# Nanobody substitutions against an anti-sigma factor antagonist

The target was an anti-sigma factor antagonist from Gammaproteobacteria.

Target sequence: MNIQTTINRDQSLMRLNGRFDFNSHKTFRETYQQLLDDDSVKEIALDLAQVEYLDSSALGMLLQLKEKADSKRKVIKLKNCSQLARDVLAIANFDKLFEIS

Starting nanobody, numbered sequentially along the chain: QVQLQESGGGLVQPGGSLRLSCAASGFTSSDYVESWVRQAPGEGREWVSTIIWDVGWTYYADSVKGRFTIARDNVKNTLYLLMDSLKSDDTAVYYCARIVLGYSPKIYWGQGTQVTVSS

The two are predicted to dock like this:
């Protein structure tokens, strides 16, 4: 998985490309930790448009990110979820945890 | 055929405890997430808790945090919800769910078990 990061004022975007799975752990964590540690960043949006595969590790990584972001009062948004990802998140009620668009 | 079967519900007094079980059978995928979801009479479904066994992650709705514990017994392929300090607001049908992931994610639901908290 490749991640492209952009920051515009207090909003950041992580564009995820490829497989969001167990092998993505290190890359995903290192990337979001830099944004969590940046005091000027108030929002972290994840662009999932180019994600072809999700596993249980990916959901765990999202939950872990949410918990860490809440402790730093940062907002997590999920953008451009595929219809399959939307269906999974909606039925599992994860849309109460994340702003999904 | 895959199946999730809940058990352990019942009538309990406020302040009481229950342990719910969800026995899974027939599943072949090892890539899944498990959740408890509840539905009170006349209301929508409310997410309660999620466990991601492979990474050891647990997460809880604010309304149950500190009172409920989600756990899993891999040998028995059984999911648990340990509920302490029960309140009347916890009265609901409790469902377990397994979300099998991959390229075509699918959610499987149990039939539900009734929990009633009443004096």
């Amino acid at each position: 998985m490749n991640i492209q990061t952009t920051i515009n004022r207090d909003q950041s975007l992580m564009r995820l490309n490829g497989r969001f799975d167990f092998n993505s752990h290190k890359t995903f964590r290192e990337t979001y930790q830099q944004l969590l540690d940046d005091d000027s960043v108030k929002e972290i949006a994840l662009d999932l448009a180019q994600v072809e595969y999700l596993d249980s590790s990916a959901l765990g990584m999202l939950l872990q990110l949410k918990e860490k972001a809440d402790s730093k009062r940062k907002v997590i948004k999920l953008k451009n979820c595929s219809q399959l990802a939307r269906d999974v998140l909606a039925i599992a009620n994860f849309d109460k945890l994340f702003e999904i668009s | 055929q895959v199946q999730l079967q809940e058990s352990g519900g019942g009538l309990v007094q406020p302040g009481g405890s229950l342990r719910l079980s969800c026995a899974a059978s027939g599943f072949t995928s090892s890539d899944y997430v498990e959740s408890w979801v509840r539905q009170a009479p006349g209301e929508g479904r409310e997410w309660v808790s999620t466990i991601i066994w492979d990474v050891g992650w647990t997460y809880y709705a604010d309304s149950v945090k500190g009172r409920f514990t989600i756990a899993r017994d891999n040998v028995k392929n059984t999911l648990y919800l340990l509920m302490d300090s029960l309140k009347s607001d916890d009265t609901a049908v409790y469902y377990c769910a397994r979300i099998v992931l991959g390229y075509s994610p699918k959610i499987y639901w149990g039939q539900g078990t009734q929990v009633t908290v009443s004096s």

All structures and outcomes described here were computed, and none was measured.

## 1. Asp54 to Ser

Binder Asp54, in CDR2, only grazed target Ser56. Following its substitution by Ser, predicted binding was enhanced relative to the starting nanobody. Ser54 formed a hydrogen bond with target Ser56, and binder Thr50 gained contact with target Ala92. A small, neutral hydroxyl probably suited this spot better than a carboxylate. This design became the reference, the best so far and the basis for further substitutions.

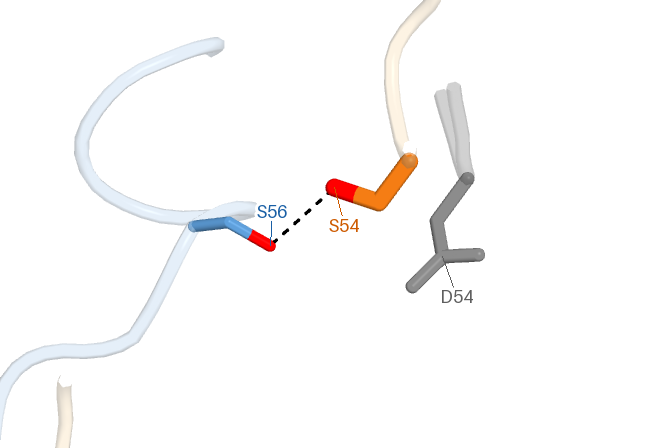
Binder Asp54 to Ser beside target Ser56, with the old side chain in gray, the new one in orange and the target in blue. Dashes in these pictures mark polar contacts in a single prediction; the text counts only contacts that most of the models share.

## 2. Trp57 to Ile

Binder Trp57, also in CDR2, lay against the target's helical residues Leu63 and Leu97. With Ile in its place, predicted binding went up sharply. Ile57 settled on target Gly60, while binder Ser35 and Val55 gained contact with target Ile91 and Ser57, respectively. Binder Tyr59 shifted from target Leu97 to Leu63. Glycine leaves a shallow hollow on a helix, and the compact Ile may have fitted it better than a broad indole. This design became the reference.

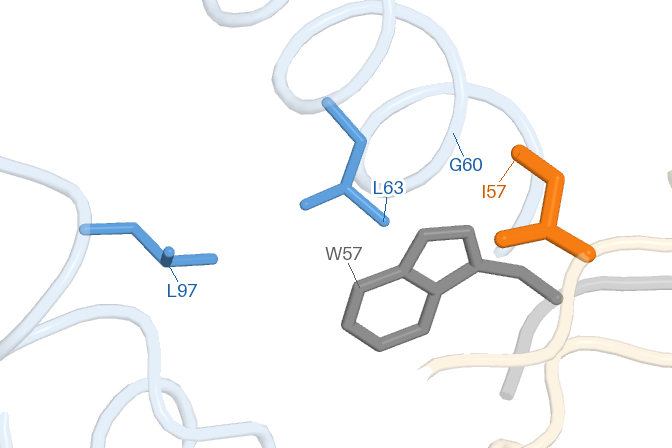
Binder Trp57 to Ile with target Gly60, Leu63 and Leu97.

## 3. Glu34 to Asp and Thr58 to Ser

Neither Glu34 in the binder's CDR1 nor Thr58 in its CDR2 touched the target consistently. Computationally, the binder carrying Asp34 and Ser58 bound comparably to the reference. The new residues also stayed out of steady contact, which probably explained the tolerance, although binder Ile57 lost target Gly60 and binder Leu101 lost target Leu59. Neither substitution was kept.

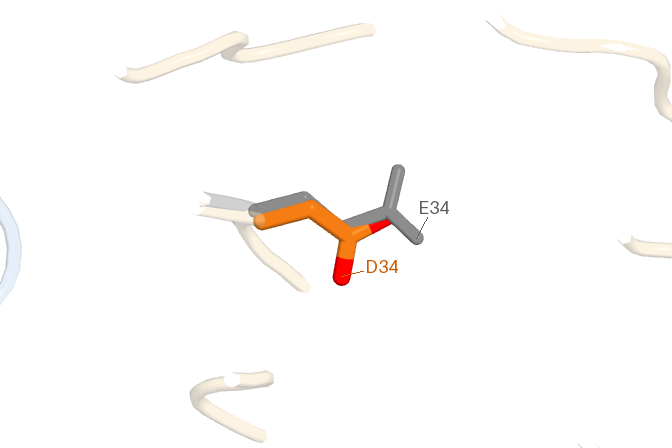
Binder Glu34 to Asp, with no target residue near enough to be drawn.

## 4. Asp31 to Arg

Binder Asp31, in CDR1, hydrogen-bonded to the backbone and side chain of target Ser56, while resting against the similarly charged target Asp55. The binder with Arg31 was predicted to underperform the reference by a wide margin and was set aside.

Arg31 touched target Asp55 and hydrogen-bonded to target Tyr53, but the bonds to Ser56 were gone, and binder Val55 left target Ser57. Removing the like-charge pairing apparently could not repay the loss of well-placed hydrogen bonds.

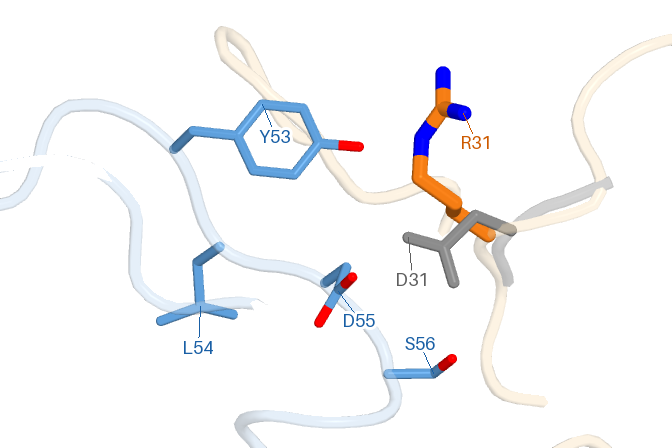
Binder Asp31 to Arg with target Tyr53, Leu54, Asp55 and Ser56.

## 5. Asp31 to Met

Binder Asp31, the partner of target Asp55 and Ser56, was next changed to the uncharged Met. Following this substitution, modelled binding was greatly reduced. Met31 leaned on target Tyr53 and made no bond to target Ser56. Together with the Arg result, this suggested that the position depended on a short hydrogen-bond acceptor at the start of the target helix. Asp31 stayed.

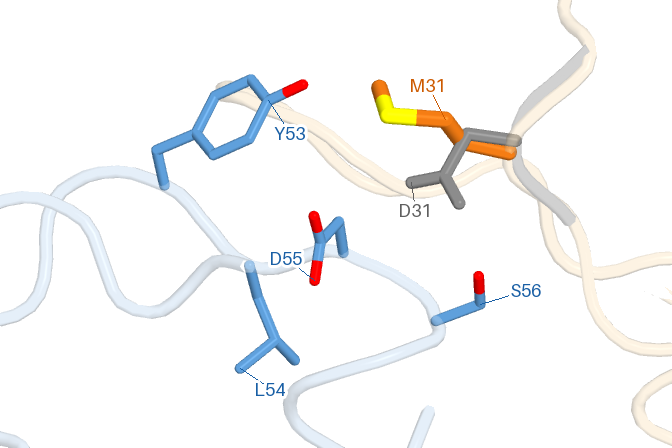
Binder Asp31 to Met alongside target residues Tyr53 through Ser56.

## 6. Tyr103 to Gln

Binder Tyr103, in CDR3, hydrogen-bonded to target Arg19 and lay against the target loop residues Glu52 and Tyr53. With Gln here, predicted binding went down steeply. Gln103 lacked the bond to Arg19 and merely brushed the loop. The loss of the bond, the packing or both could have been responsible, and this design alone did not separate them. Tyr103 was retained.

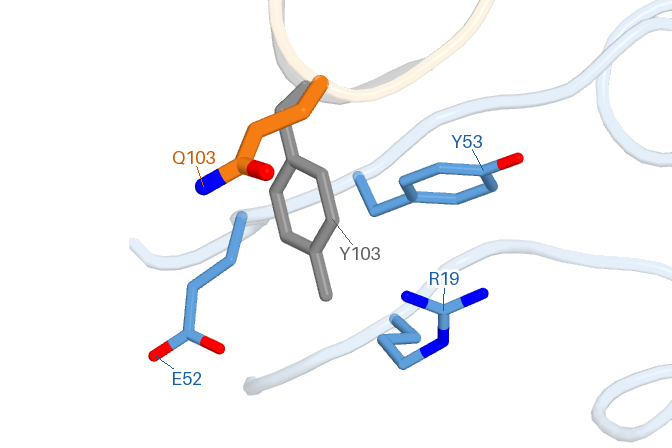
Binder Tyr103 to Gln with target Arg19, Glu52 and Tyr53.

## 7. Pro105 to Met and Ile107 to Val

In CDR3, binder Pro105 touched target Val88, and binder Ile107 touched target Asp87, Val88 and Ile91. Computationally, the binder carrying Met105 and Val107 bound favorably compared with the reference.

Met105 reached target Leu54, Ala85, Val88 and Leu89, whereas Val107 kept only Ile91. Binder Asp31 and Trp47 gained packing against target Ser56 and Ala92, respectively, and binder Tyr103 lost target Glu52. The flexible Met plausibly filled a hydrophobic recess between loop and helix, although the effects of the substitutions were not separated. Both were carried into the new reference.

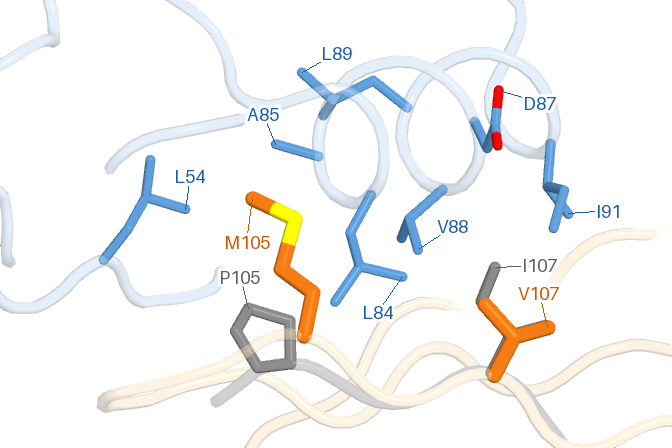
Binder Pro105 to Met and Ile107 to Val with target Leu54, Leu84, Ala85, Asp87, Val88, Leu89 and Ile91.

## 8. Ile52 to Ser and Tyr59 to Met

In CDR2, binder Ile52 rested on target Ser56 and Leu59. Binder Tyr59 contacted target Leu63 and Ala92 and hydrogen-bonded to the latter's backbone. The binder with Ser52 and Met59 fell far short of the reference in predicted binding. It could not be placed reliably on the target, so no contacts were available to explain the decline or assign it to either substitution. The reference was unchanged.

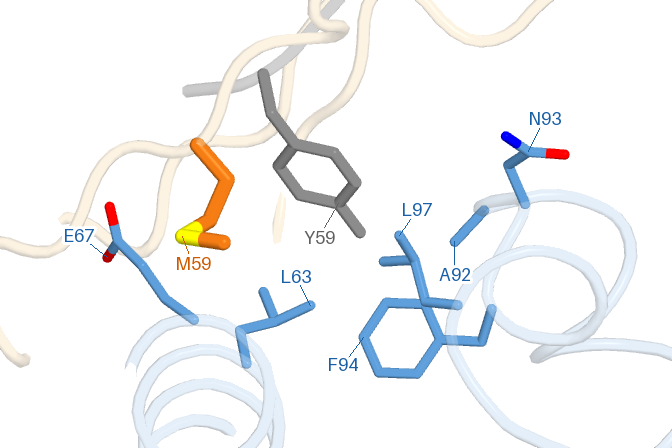
Binder Tyr59 to Met with target Leu63, Glu67, Ala92, Asn93, Phe94 and Leu97.

## 9. Leu101 to Tyr

Binder Leu101, in CDR3, nestled among target Leu54, Asp55, Ser56 and Leu59. Following its substitution by Tyr, computed binding was greatly reduced. Tyr101 kept those neighbors and added target Val88, but binder Met105 lost target Leu54 and Leu89, and binder Ser35 lost target Ile91. The larger ring probably made room for itself at the expense of the surrounding fit. Leu101 was retained.

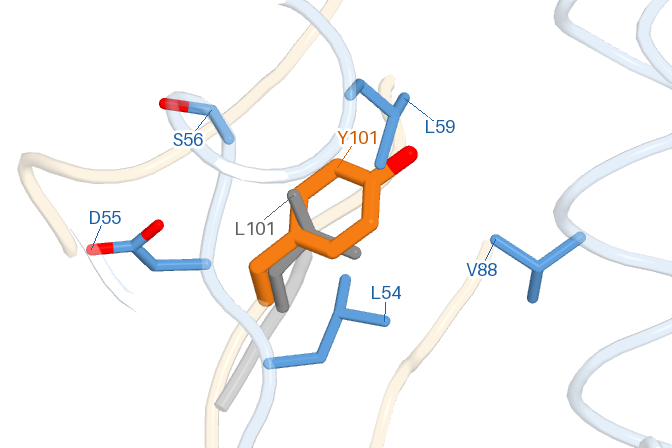
Binder Leu101 to Tyr with target Leu54, Asp55, Ser56, Leu59 and Val88.

## 10. Ile99 to Leu

Binder Ile99, in CDR3, contacted Val88 and Ile91 on a target helix. With Leu in its place, predicted binding stayed about level. Leu99 held Val88 but not Ile91, and binder Thr50 picked up target Ala92. An aliphatic side chain of equal size appeared adequate despite its different branching. The substitution was not carried forward.

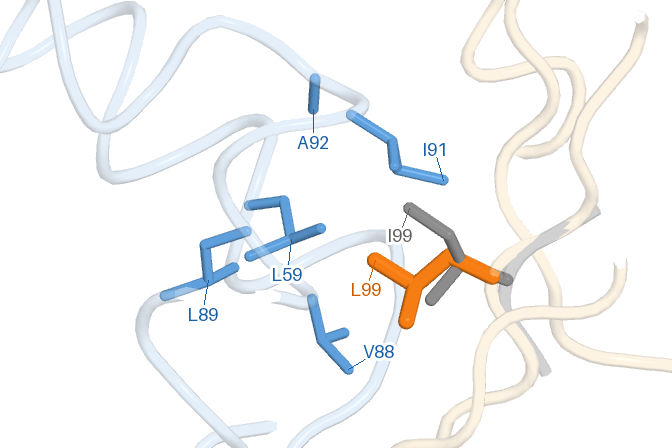
Binder Ile99 to Leu with target Leu59, Val88, Leu89, Ile91 and Ala92.

## 11. Leu101 to Asn

This design placed Asn where binder Leu101 met target Leu54, Asp55, Ser56 and Leu59. Computationally, it bound much less favorably than the reference. Of those target residues, Asn101 retained only Asp55, and binder Met105 lost target Leu89. Asn resembles Leu in outline but is polar, so the result suggested that the site needed nonpolar surface as well as suitable size. The design was dropped.

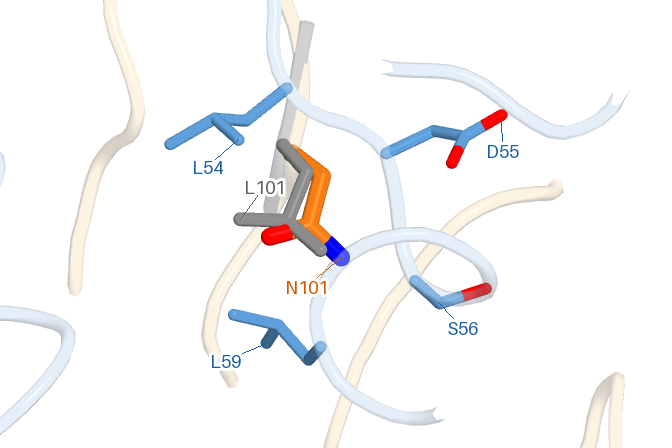
Binder Leu101 to Asn with target Leu54, Asp55, Ser56 and Leu59.

## 12. Tyr59 to Leu

Binder Tyr59 spanned target Leu63 and Ala92, with a hydrogen bond to the Ala92 backbone. The binder with Leu59 was predicted to underperform the reference substantially. Leu59 only skimmed target Leu63, Ala92 and Phe94, while binder Ser35, Trp47 and Val55 lost their respective packing against target Ile91, Ala92 and Ser57. Hydrophobicity seemed insufficient without the reach and hydroxyl of Tyr, which was kept.

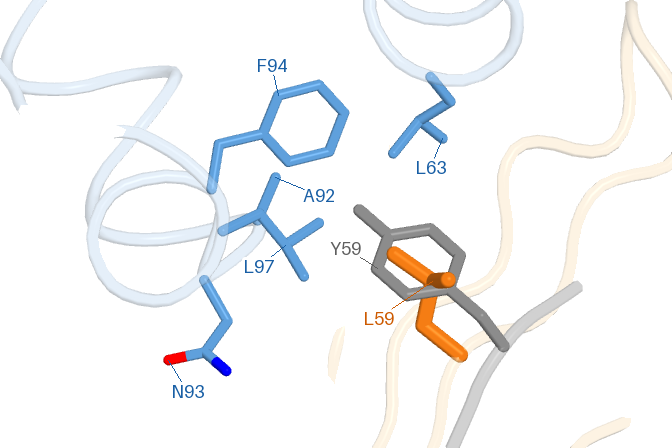
Binder Tyr59 to Leu with target Leu63, Ala92, Asn93, Phe94 and Leu97.

## 13. Tyr32 to Lys

Binder Tyr32, in CDR1, made only glancing contact with target Ser56. Following its substitution by Lys, predicted binding was essentially unaltered. Lys32 was equally peripheral, which probably accounted for the tolerance. Binder Asp31 moved out of contact with target Asp55 but kept its bonds to target Ser56, and binder Thr50 met target Ala92. The reference retained Tyr32.

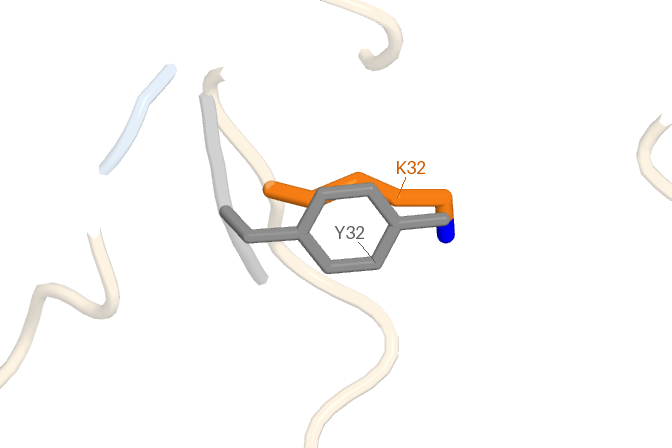
Binder Tyr32 to Lys, with no target residue close enough to appear.

## 14. Tyr59 to Thr

Here Thr replaced binder Tyr59, which had lain across target Leu63 and bonded to the backbone of target Ala92. Predicted binding went down sharply. Thr59 made no lasting contact with the target. Binder Ser35 and Trp47 lost their packing on target Ile91 and Ala92, and binder Met105 exchanged target Leu54 for Leu84. A hydroxyl on so short a side chain presumably could not bridge the distance, and the substitution was discarded.

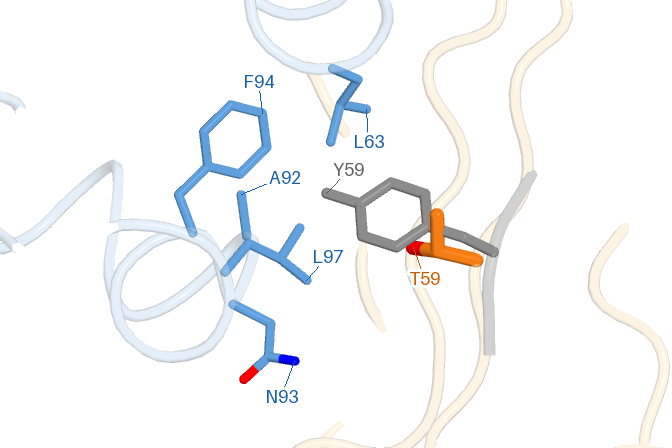
Binder Tyr59 to Thr with target Leu63, Ala92, Asn93, Phe94 and Leu97.

## 15. Leu101 to Lys

Binder Leu101, seated against target Leu54, Asp55, Ser56 and Leu59, was changed to Lys. In the calculations, this binder compared very unfavorably with the reference and was not kept.

The pose shifted, and Lys101 engaged target Ser56 only through a backbone hydrogen bond. Binder Asp31 lost its packing on target Asp55 and Ser56 and its bond to the Ser56 backbone, although binder Thr50 and Ala97 gained target Ala92 and Ile91. Even with target Asp55 nearby, a charge was probably too costly to bury between the target's leucines.

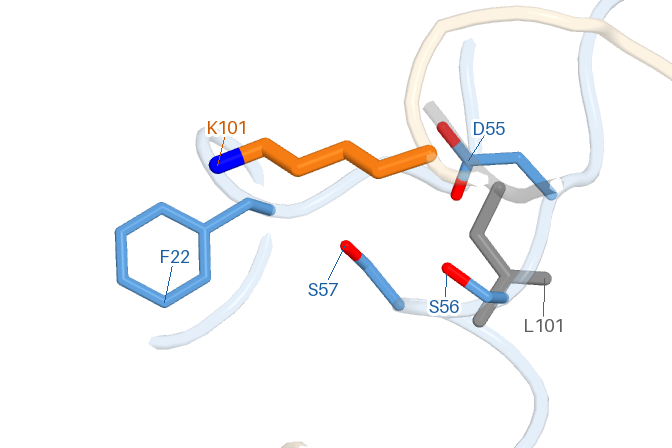
Binder Leu101 to Lys, with the old binder laid onto the new pose, beside target Phe22, Asp55, Ser56 and Ser57.

## 16. Tyr103 to Lys

Binder Tyr103 now hydrogen-bonded to target Arg19 and lay against target Tyr53. The binder with Lys103 roughly matched the reference in predicted binding. Lys103 lost the bond to Arg19 but preserved the packing on Tyr53, plausibly through its methylene chain. Since Gln had given up both, the packing appeared to be the more important interaction, though Gln had been tested on an earlier reference. Tyr103 remained.

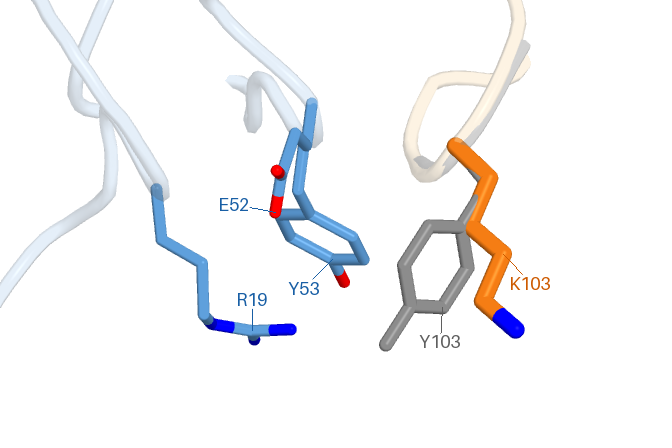
Binder Tyr103 to Lys with target Arg19, Glu52 and Tyr53.

## 17. Gly102 to Met

Binder Gly102, in CDR3, shared a backbone-to-backbone hydrogen bond with target Leu54. Following its substitution by Met, modelled binding was reduced. The bond disappeared, and Met102 scarcely reached target Tyr53. Binder Leu101 also lost target Leu54, and binder Tyr103 lost target Arg19 and Tyr53. Glycine's small size and conformational freedom probably let the two backbones approach closely. Gly102 was kept.

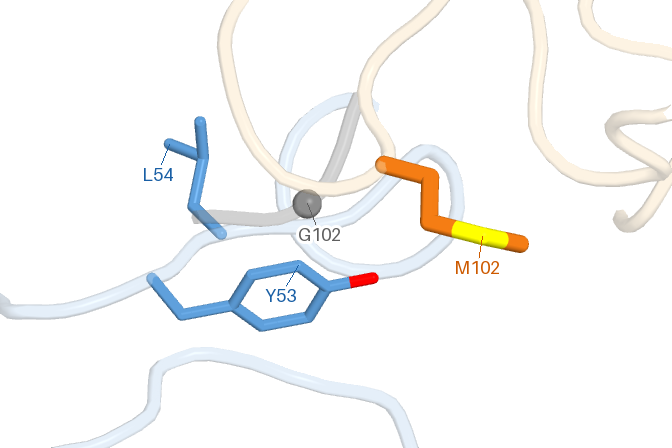
Binder Gly102 to Met with target Tyr53 and Leu54.

## 18. Ile57 to Trp and Met105 to Pro

Binder Ile57 touched target Gly60 and Leu63, and binder Met105 touched target Leu54, Ala85, Val88 and Leu89. With both returned to their starting residues, predicted binding went down greatly. Trp57 kept only Leu63 and Pro105 only Val88. Binder Ser35, Val55 and Tyr59 lost packing on target Ile91, Ser57 and Leu63, respectively, while binder Tyr103 regained target Glu52. The result was consistent with a poorer fit at both sites, though their shares were unresolved. The reference stood.

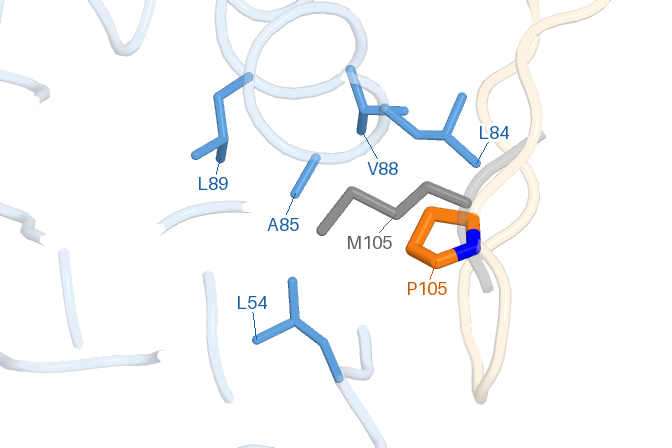
Binder Met105 to Pro with target Leu54, Leu84, Ala85, Val88 and Leu89.

## 19. Thr50 to Met and Tyr59 to Met

Binder Thr50, in CDR2, lay at the fringe of target Ile91 and Ala92, while binder Tyr59 held target Leu63 and Ala92. Computationally, the binder carrying Met at both positions bound far less favorably than the reference.

Met50 only brushed target Ala92 and Phe94. Met59 contacted target Leu63 and Leu97 but lacked the bond to the Ala92 backbone. Binder Ser35, Trp47 and Val55 lost the same contacts as with Tyr59 to Leu. That resemblance pointed to the removal of Tyr59, without excluding an effect of Met50. Neither substitution was adopted.

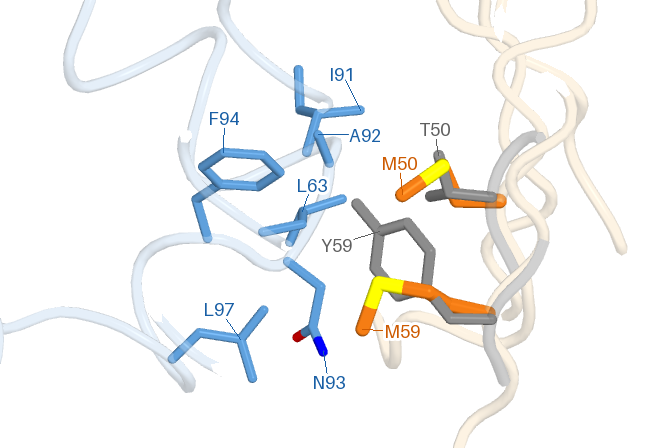
Binder Thr50 to Met and Tyr59 to Met with target Leu63, Ile91, Ala92, Asn93, Phe94 and Leu97.

## The resulting design and the target's preferences

The best design overall was design 7, which combined Asp54 to Ser, Trp57 to Ile, Pro105 to Met and Ile107 to Val. It was predicted to bind far better than the starting nanobody, and its interface was modelled with confidence.

Final sequence: QVQLQESGGGLVQPGGSLRLSCAASGFTSSDYVESWVRQAPGEGREWVSTIIWSVGITYYADSVKGRFTIARDNVKNTLYLLMDSLKSDDTAVYYCARIVLGYSMKVYWGQGTQVTVSS

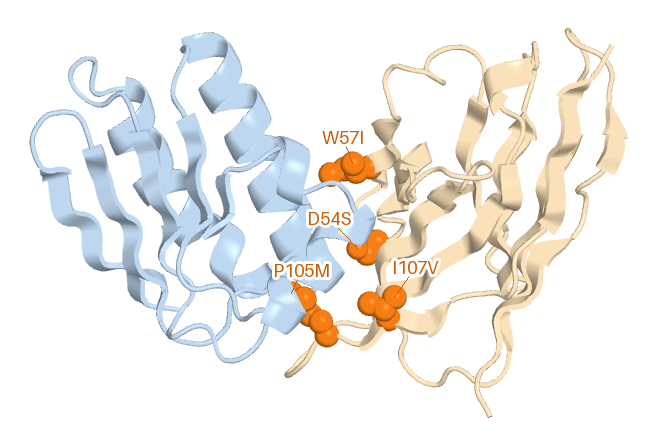
The whole final complex, with the target in pale blue, the binder in pale orange and the side chains that differ from the start as orange spheres.

Along the target segment from Tyr53 to Leu59, the predictions favored precise hydrogen bonding around a hydrophobic anchor. Binder Asp31 and Ser54 supplied short polar partners for target Ser56, and binder Gly102 allowed backbone pairing with target Leu54. Binder Leu101 provided the anchor, a nonpolar side chain of moderate size. Binder position 103 appeared to need a side chain able to lie against target Tyr53, as both Tyr and Lys did.

Across the target helices, the predictions favored closely fitted nonpolar packing. On the binder, this meant the compact Ile at position 57, Ile or Leu at 99, and Met105 together with Val107. Binder Tyr59 combined such packing with a hydrogen bond to the backbone of target Ala92, and every design lacking it fared far worse.

The predictions argued against bulky Trp at binder position 57, against aromatic, polar or charged replacements for Leu101, and against a large side chain in place of Gly102. They also disfavored giving up the hydrogen bonds of binder Asp31 or the packing of binder Leu101 to place a positive charge near target Asp55.